User: The target is ribosome-binding factor A from the Parcubacteria group.

Target sequence: MSHRIERLDELIRQVLGRIILEEEDFGPGVLVTIMKVQTSDDVLHSNVFLSVYPTEKGEGVLERLNRHIFNLQQLLNKKLEMRPVPKIRFVLDKTEAEAQELEELMEK

Starting minibinder sequence: MSTVRMLKEDFKDPEALIRRLEEEGEHDVAEMIRRIVHSPQMQKLIRRYDRFELLYDGGRIVLLPN

Structure prediction before any mutation:
Amino acid sequence: MSHRIERLDELIRQVLGRIILEEEDFGPGVLVTIMKVQTSDDVLHSNVFLSVYPTEKGEGVLERLNRHIFNLQQLLNKKLEMRPVPKIRFVLDKTEAEAQELEELMEK
Amino acid sequence: MSTVRMLKEDFKDPEALIRRLEEEGEHDVAEMIRRIVHSPQMQKLIRRYDRFELLYDGGRIVLLPN
């Protein structure tokens, strides 16, 4: 695992957070959380893991982001000023099982 | 665009956190925290992460946990 990849993951997360805030409007009361970014070792692709509150808005948010993904990618490319810039893919975090696992860890 | 930073420990007393945000003029953030703090999704994040950055602009909010 490369420290350069970890720094890139965090940079992508921060920059996408600002891009999504500025470019997207999901309506009142909708919170989008960027949980993490995982970039492949060859730096060609990045998975962007999202959580959406309330849960029923999740599929709508994902559909909207995917519809606009070319524009979001172009903005990311401009902001990062590097080559290559990984191709992003949005993944909705379906987390009830993971939340239960985390609850068990917290009791320790 | 503005950023609010919160710690995991701030969520131990959500009412105090909300009051602090209101006193600091962060009304949109305070309202969002009020809506989400007891939700299973937010409780999961609070258990998992130590720090939280909340980006906001004109009623739009994106959360970045760390």

Advisor: All structures and binding outcomes here are computed predictions, and none has been measured.

User: Does K8I+M32W+Y56W improve binding to the target?

Advisor: No, predicted binding is far worse. In the baseline, binder Met32 rests against target Gly29 and Leu31, while binder Lys8 and Tyr56 make little or no contact. The variant has no reliable pose. Tryptophan may be too bulky, but the three effects cannot be separated.

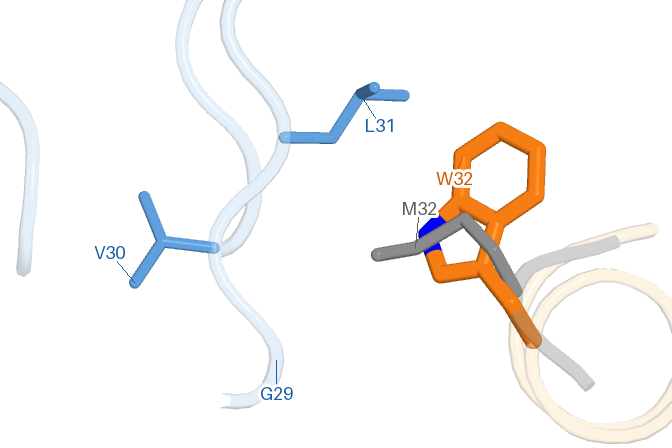
M32W overlaid on the earlier pose near target Gly29, Val30 and Leu31, with the old side chain gray, the new one orange and target residues blue. Here and below, any dashes link polar atoms that lie close in one sampled model; only those that persist from model to model count as bonds in the text.

User: Rate R47H+Y49L as positive, negative, or null for affinity.

Advisor: Strongly negative, by prediction, with no dependable binding mode. Binder Arg47 has no steady partner and binder Tyr49 only grazes target Met35, so the contacts don't explain the loss.

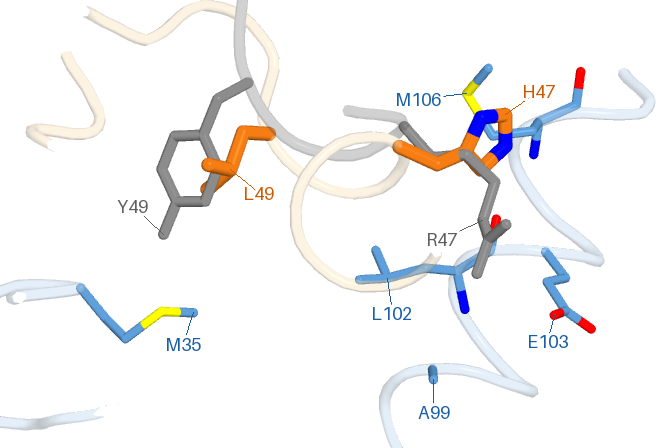
R47H+Y49L overlaid on the earlier pose near target Met35, Glu103 and Met106.

User: Is binding enhanced by the K44R+P65K variant?

Advisor: No, it is predicted to be greatly diminished. Binder Lys44 lies against target Thr95 and Ala99, while binder Pro65 touches target Thr33 and hydrogen-bonds through its backbone to target Arg13. The variant cannot be placed confidently. Losing proline's rigidity might loosen the strand's end, though neither substitution is isolated.

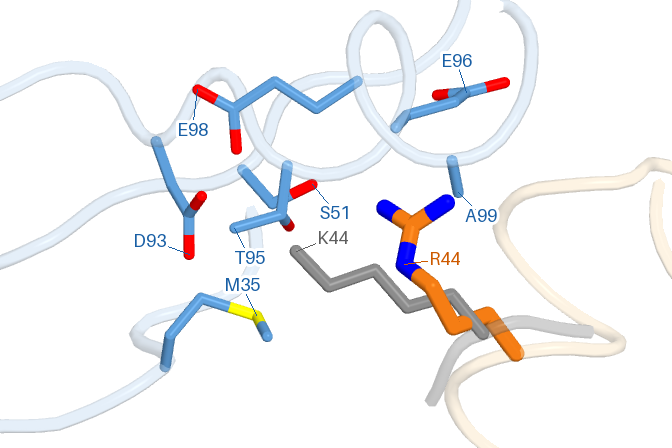
K44R with target Asp93, Thr95, Glu96 and Ala99.

User: Does L64K render the binder less effective?

Advisor: Yes, far less effective in the prediction. Binder Leu64, on the third strand, sits against target Gln14 and Ile34, and with lysine no convincing complex emerges. A charge is probably poorly tolerated beside that isoleucine.

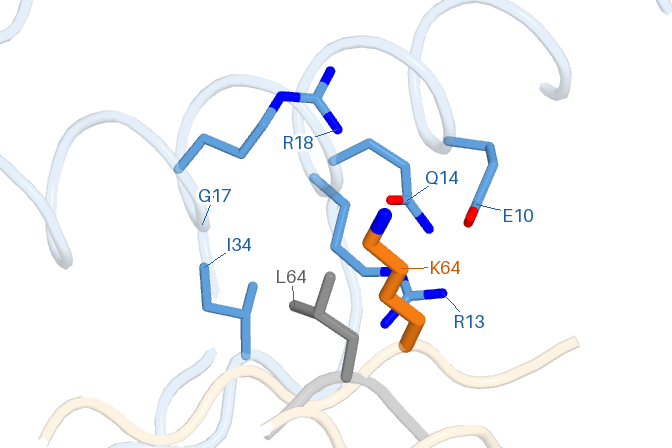
L64K overlaid on the earlier pose near target Arg13, Gln14 and Ile34.

User: Does R35Q+Q41H improve binding?

Advisor: No, it's predicted to be roughly neutral, so the baseline stays. Binder position 35 loses its backbone hydrogen bond to target Tyr53. Binder Gln41 hydrogen-bonds to target Ser51, Thr55 and the Val52 backbone, whereas histidine leans on target Ser51 and Tyr53 and makes a backbone hydrogen bond to target Glu96. The new contacts may offset the losses.

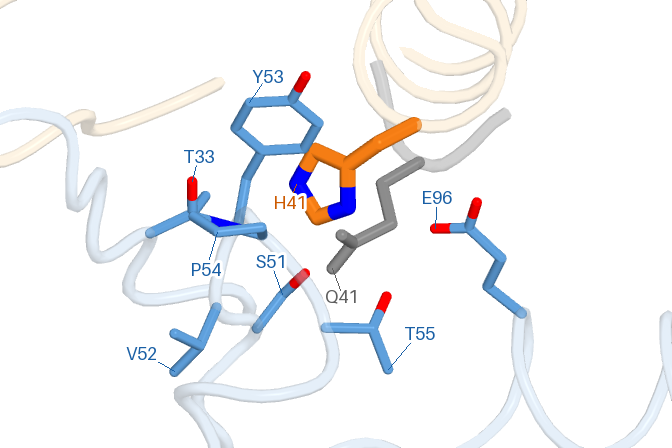
Q41H with target Ser51, Tyr53, Thr55 and Glu96.

User: How would you rate I36Y+R47M for affinity?

Advisor: Negative, the prediction says. Binder Ile36, on the third helix, touches target Tyr53. Tyrosine adds contact with target Leu31 and a hydrogen bond to the target Gly29 backbone, but binder Met32 loses its hold on that leucine, which suggests crowding. Binder position 47 has no steady contact either way.

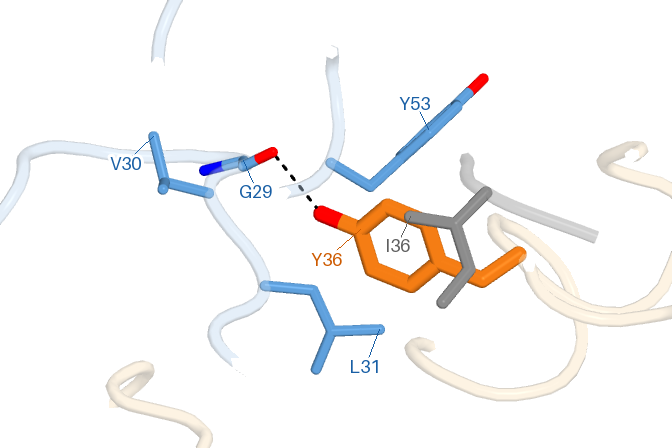
I36Y with target Gly29, Leu31 and Tyr53.

User: Is binding enhanced by Q41A+L55H+L64H?

Advisor: No, modelled binding is diminished, and the pose shifts. Binder Ala41 gives up glutamine's side-chain hydrogen bonds and meets target Met35 and Glu96. Binder His55 trades target Gly17 and Arg18 for Leu21, and binder His64 keeps target Gln14 but loses Ile34. Polar rings may be poor replacements for these leucines, though any of the three changes could contribute.

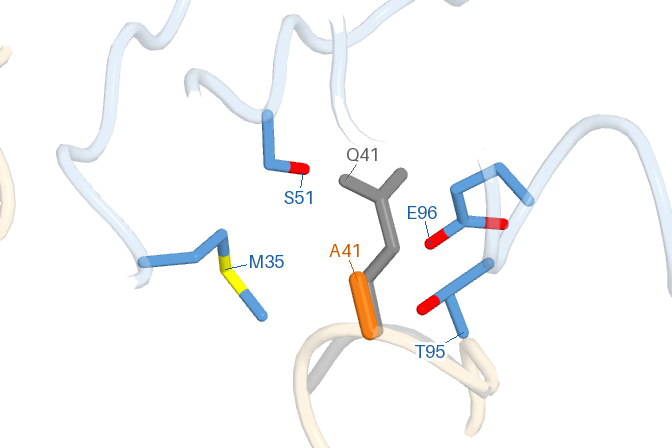
Q41A, with the old binder overlaid on the new pose, near target Met35, Ser51 and Glu96.

User: Does Q41M make the binder less effective?

Advisor: No, it is expected to be about equally effective. Binder Met41 loses glutamine's hydrogen bonds but stays against target Tyr53, and binder Ile36 picks up target Leu31. Nonpolar contact can apparently stand in for those bonds.

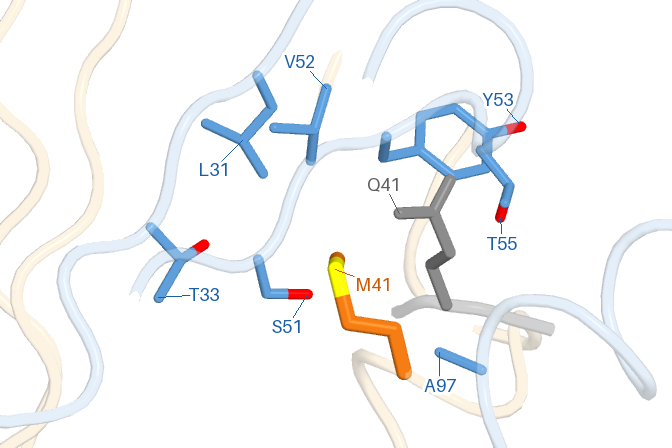
Q41M with target Ser51, Val52, Tyr53 and Thr55.

User: Does R35K+Y49R+R60H improve binding?

Advisor: No, it makes predicted binding far worse, leaving no trustworthy pose. Binder Arg60 normally hydrogen-bonds to the target Leu21 backbone and lies along target Asp25, a reach histidine may lack. The variant also alters binder Arg35, beside target Tyr53, and puts a charge at binder position 49, near target Met35, so the cause is unresolved.

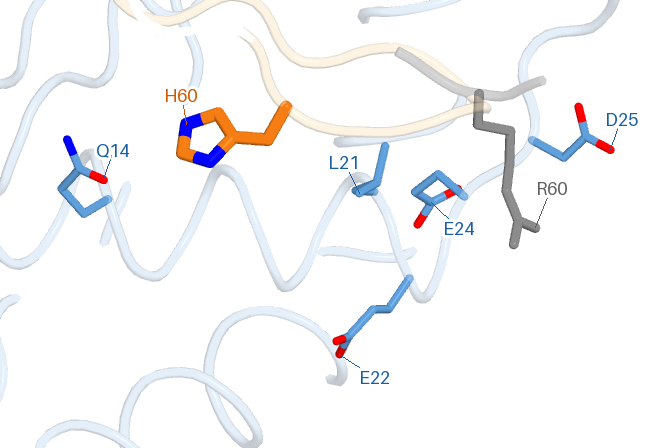
R60H overlaid on the earlier pose near target Leu21, Glu22 and Asp25.

User: Rate L55K as positive, negative, or null.

Advisor: Negative for predicted affinity. Binder Leu55, on the second strand, covers Gly17 and Arg18 of a target helix, while lysine touches target Leu21 instead. A positive charge probably suits the arginine's neighborhood less well than leucine does.

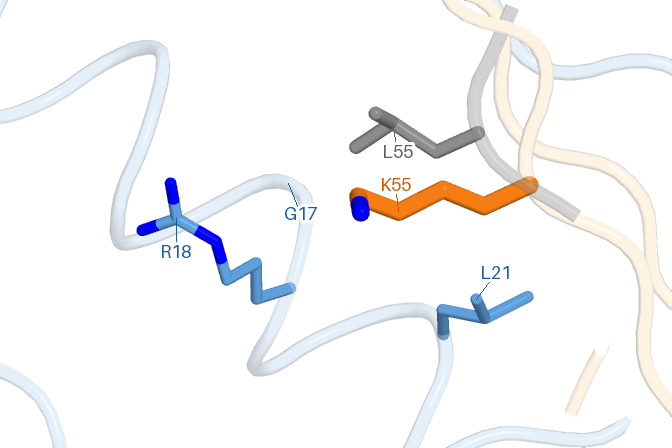
L55K with target Gly17, Arg18 and Leu21.

User: Is binding enhanced by R47E?

Advisor: No, computed binding is essentially unaltered, and the starting design remains the baseline. Neither residue at binder position 47, on the fourth helix, steadily contacts the target, which probably explains why reversing the charge matters so little.

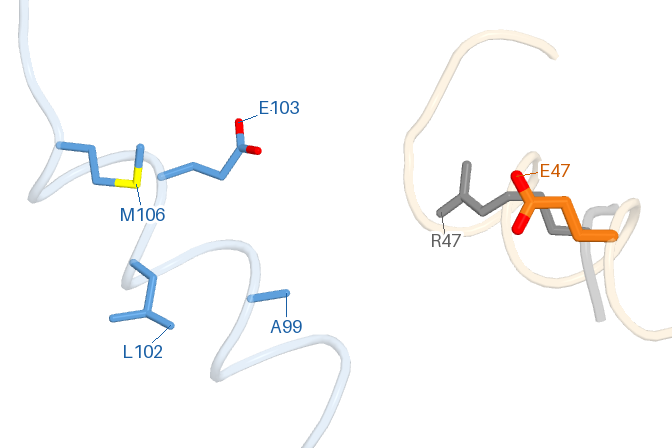
R47E with target Ala99, Leu102, Glu103 and Met106.

User: Does I36V render the binder less effective?

Advisor: No, it is predicted to be more effective, and this variant becomes the baseline. Binder Val36 keeps target Tyr53 and adds Leu31, while binder Arg35 gains contact with target Gly29. Valine is one carbon smaller and may let the helix settle closer, consistent with the poorer showing of the variant carrying tyrosine here.

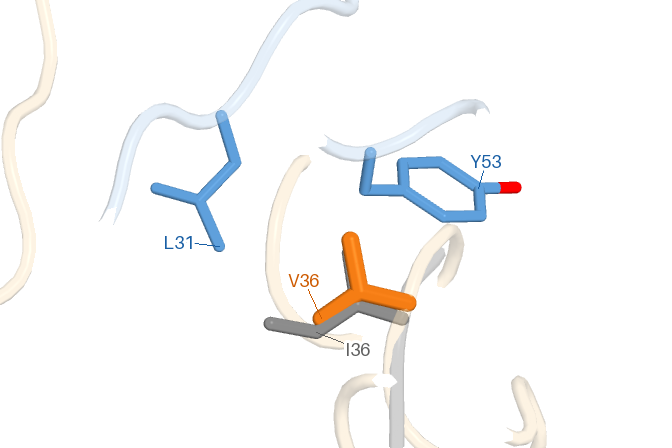
I36V with target Leu31 and Tyr53.

User: Does L45I improve on that baseline?

Advisor: No, it's roughly neutral in the prediction and is not kept in this round. Either side chain at binder position 45 touches target Thr33 and Met35, so this patch seems to accept both shapes. Elsewhere, binder Arg35 loses target Gly29.

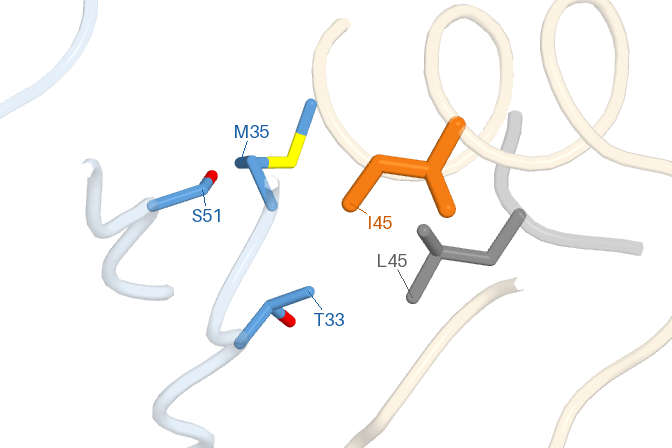
L45I with target Thr33, Met35 and Ser51.

User: How does K44R+L45I+Y49F rate for affinity?

Advisor: Positive, by prediction, and all three join the baseline. Binder Lys44 pairs with target Asp93 in the I36V design. Arginine instead forms salt bridges with target Glu96 and Glu103, and binder Arg48 takes up the aspartate. Binder Phe49 rests on target Met35, which tyrosine only brushed, while binder Ile45 keeps that methionine but loses target Thr33. Since L45I alone is neutral, the gain plausibly involves one or both of the others.

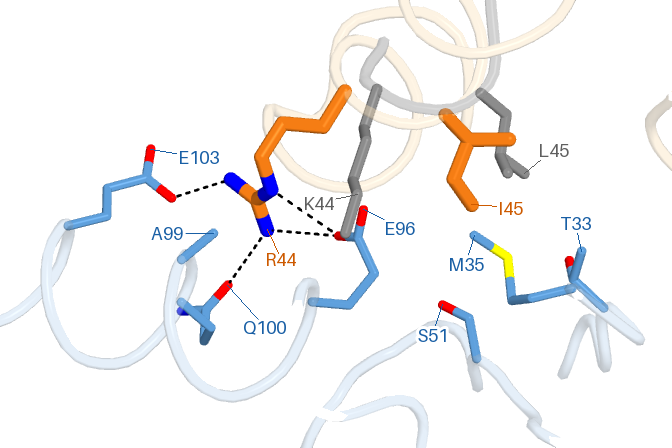
K44R+L45I with target Thr33, Met35, Glu96 and Glu103.

User: Is binding enhanced by R44F+R48H+V62H?

Advisor: No, predicted binding is sharply diminished. Binder Phe44 and His48 both reach target Glu103 and Met106, but the salt bridges of both arginines vanish. Binder His62 keeps target Leu21 and adds target Gly17 and a hydrogen bond to the target Val32 backbone. Lost charge pairing, or a polar ring in a hydrophobic spot, may outweigh the added contacts.

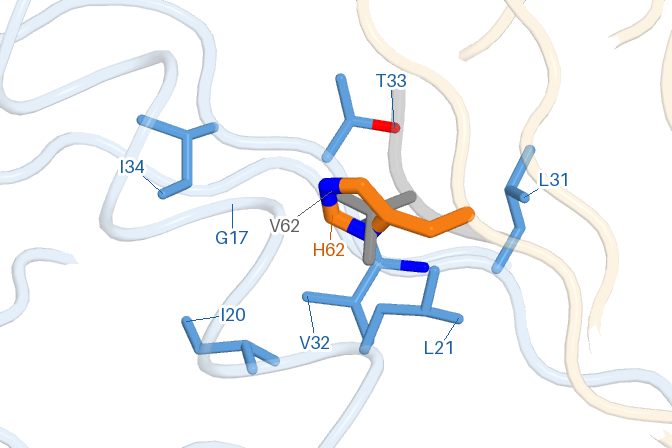
V62H with target Gly17, Leu21 and Val32.

User: Does I61F+V62I make the binder less effective?

Advisor: No, it is modelled as more effective, and both substitutions enter the baseline. Binder Val62 touches only target Leu21, whereas isoleucine reaches target Gly17, Ile20, Leu21, Val32 and Ile34. Binder position 61 exchanges contact with target Leu31 for a backbone-to-backbone hydrogen bond with target Val32. Fuller packing and better strand pairing may both help, but their shares are unknown.

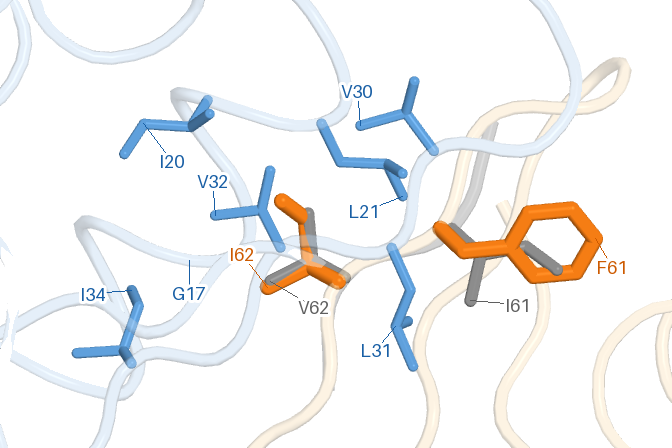
I61F+V62I with target Gly17, Ile20, Leu21, Leu31, Val32 and Ile34.

User: Does Q41N improve binding?

Advisor: No, the predicted effect is roughly neutral, so glutamine stays. The shorter binder Asn41 holds the hydrogen bonds to target Ser51 and the Val52 backbone but loses target Thr55 and Tyr53. This position again appears tolerant.

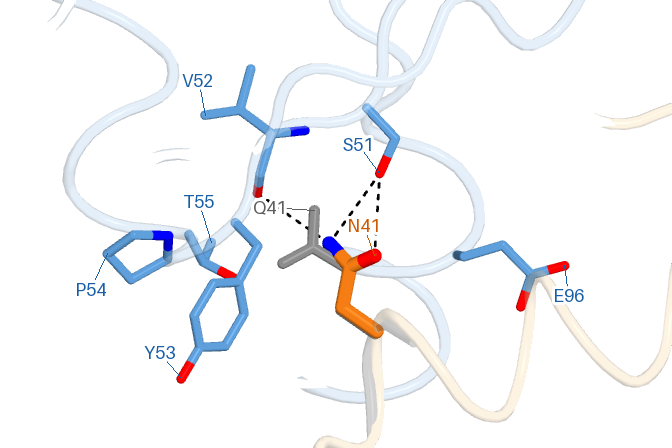
Q41N with target Ser51, Val52, Tyr53 and Thr55.

User: Rate M1V+R44N as positive, negative, or null.

Advisor: Null for predicted affinity, leaving the baseline unchanged. Binder Val1 keeps target Leu21 but loses Arg18, and binder Asn44 replaces the salt bridge to target Glu96 with contact on target Thr95. That bridge may therefore be dispensable, unless the two substitutions offset each other.

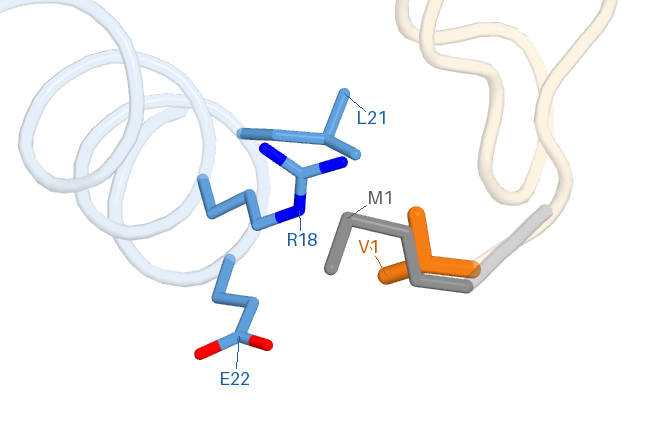
M1V with target Arg18, Leu21 and Glu22.

User: Which design is best overall, and what does this target want from a binder?

Advisor: The best carries I36V+K44R+L45I+Y49F+I61F+V62I. It is predicted to bind far better than the starting design, with a confidently modelled interface.

Its sequence: MSTVRMLKEDFKDPEALIRRLEEEGEHDVAEMIRRVVHSPQMQRIIRRFDRFELLYDGGRFILLPN

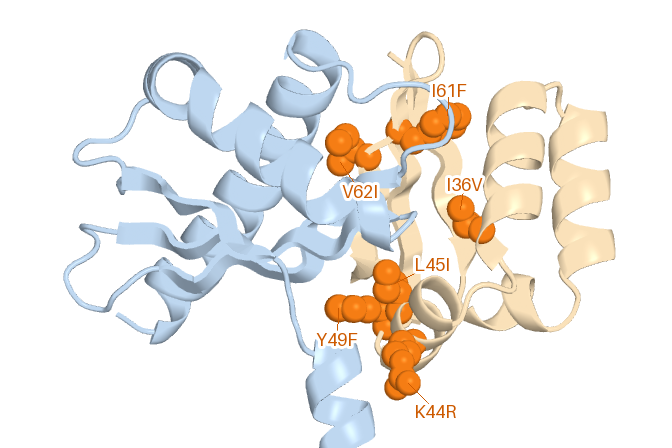
The whole final complex, with the target pale blue, the binder pale orange and side chains that differ from the start as orange spheres.

The predictions favor a binder strand that pairs with the target's own, using the backbones of binder Phe61 and Leu63 to hydrogen-bond along target Val32 and Ile34. Around it they favor aliphatic side chains: binder Ile62 between the target's helix and strand, binder Leu64 against target Ile34, and binder Leu55 over target Gly17 and Arg18.

Beyond the strands, they favor a small hydrophobic residue at binder position 36, facing target Leu31 and Tyr53. The best design also covers target Met35 with nonpolar residues at binder positions 45 and 49, and meets target Glu96 and Asp93 with binder Arg44 and Arg48, although the individual value of these contacts is not established. Binder position 41 accepts several side chains, and position 47 tolerates a charge reversal.

The clearest thing to avoid is lysine in place of binder Leu55 or Leu64. With less certainty, because they come in combinations, the predictions also disfavor histidine at binder positions 55, 62 and 64, bulky aromatics at 32 and 36, and replacing binder Arg48, Arg60 or Pro65.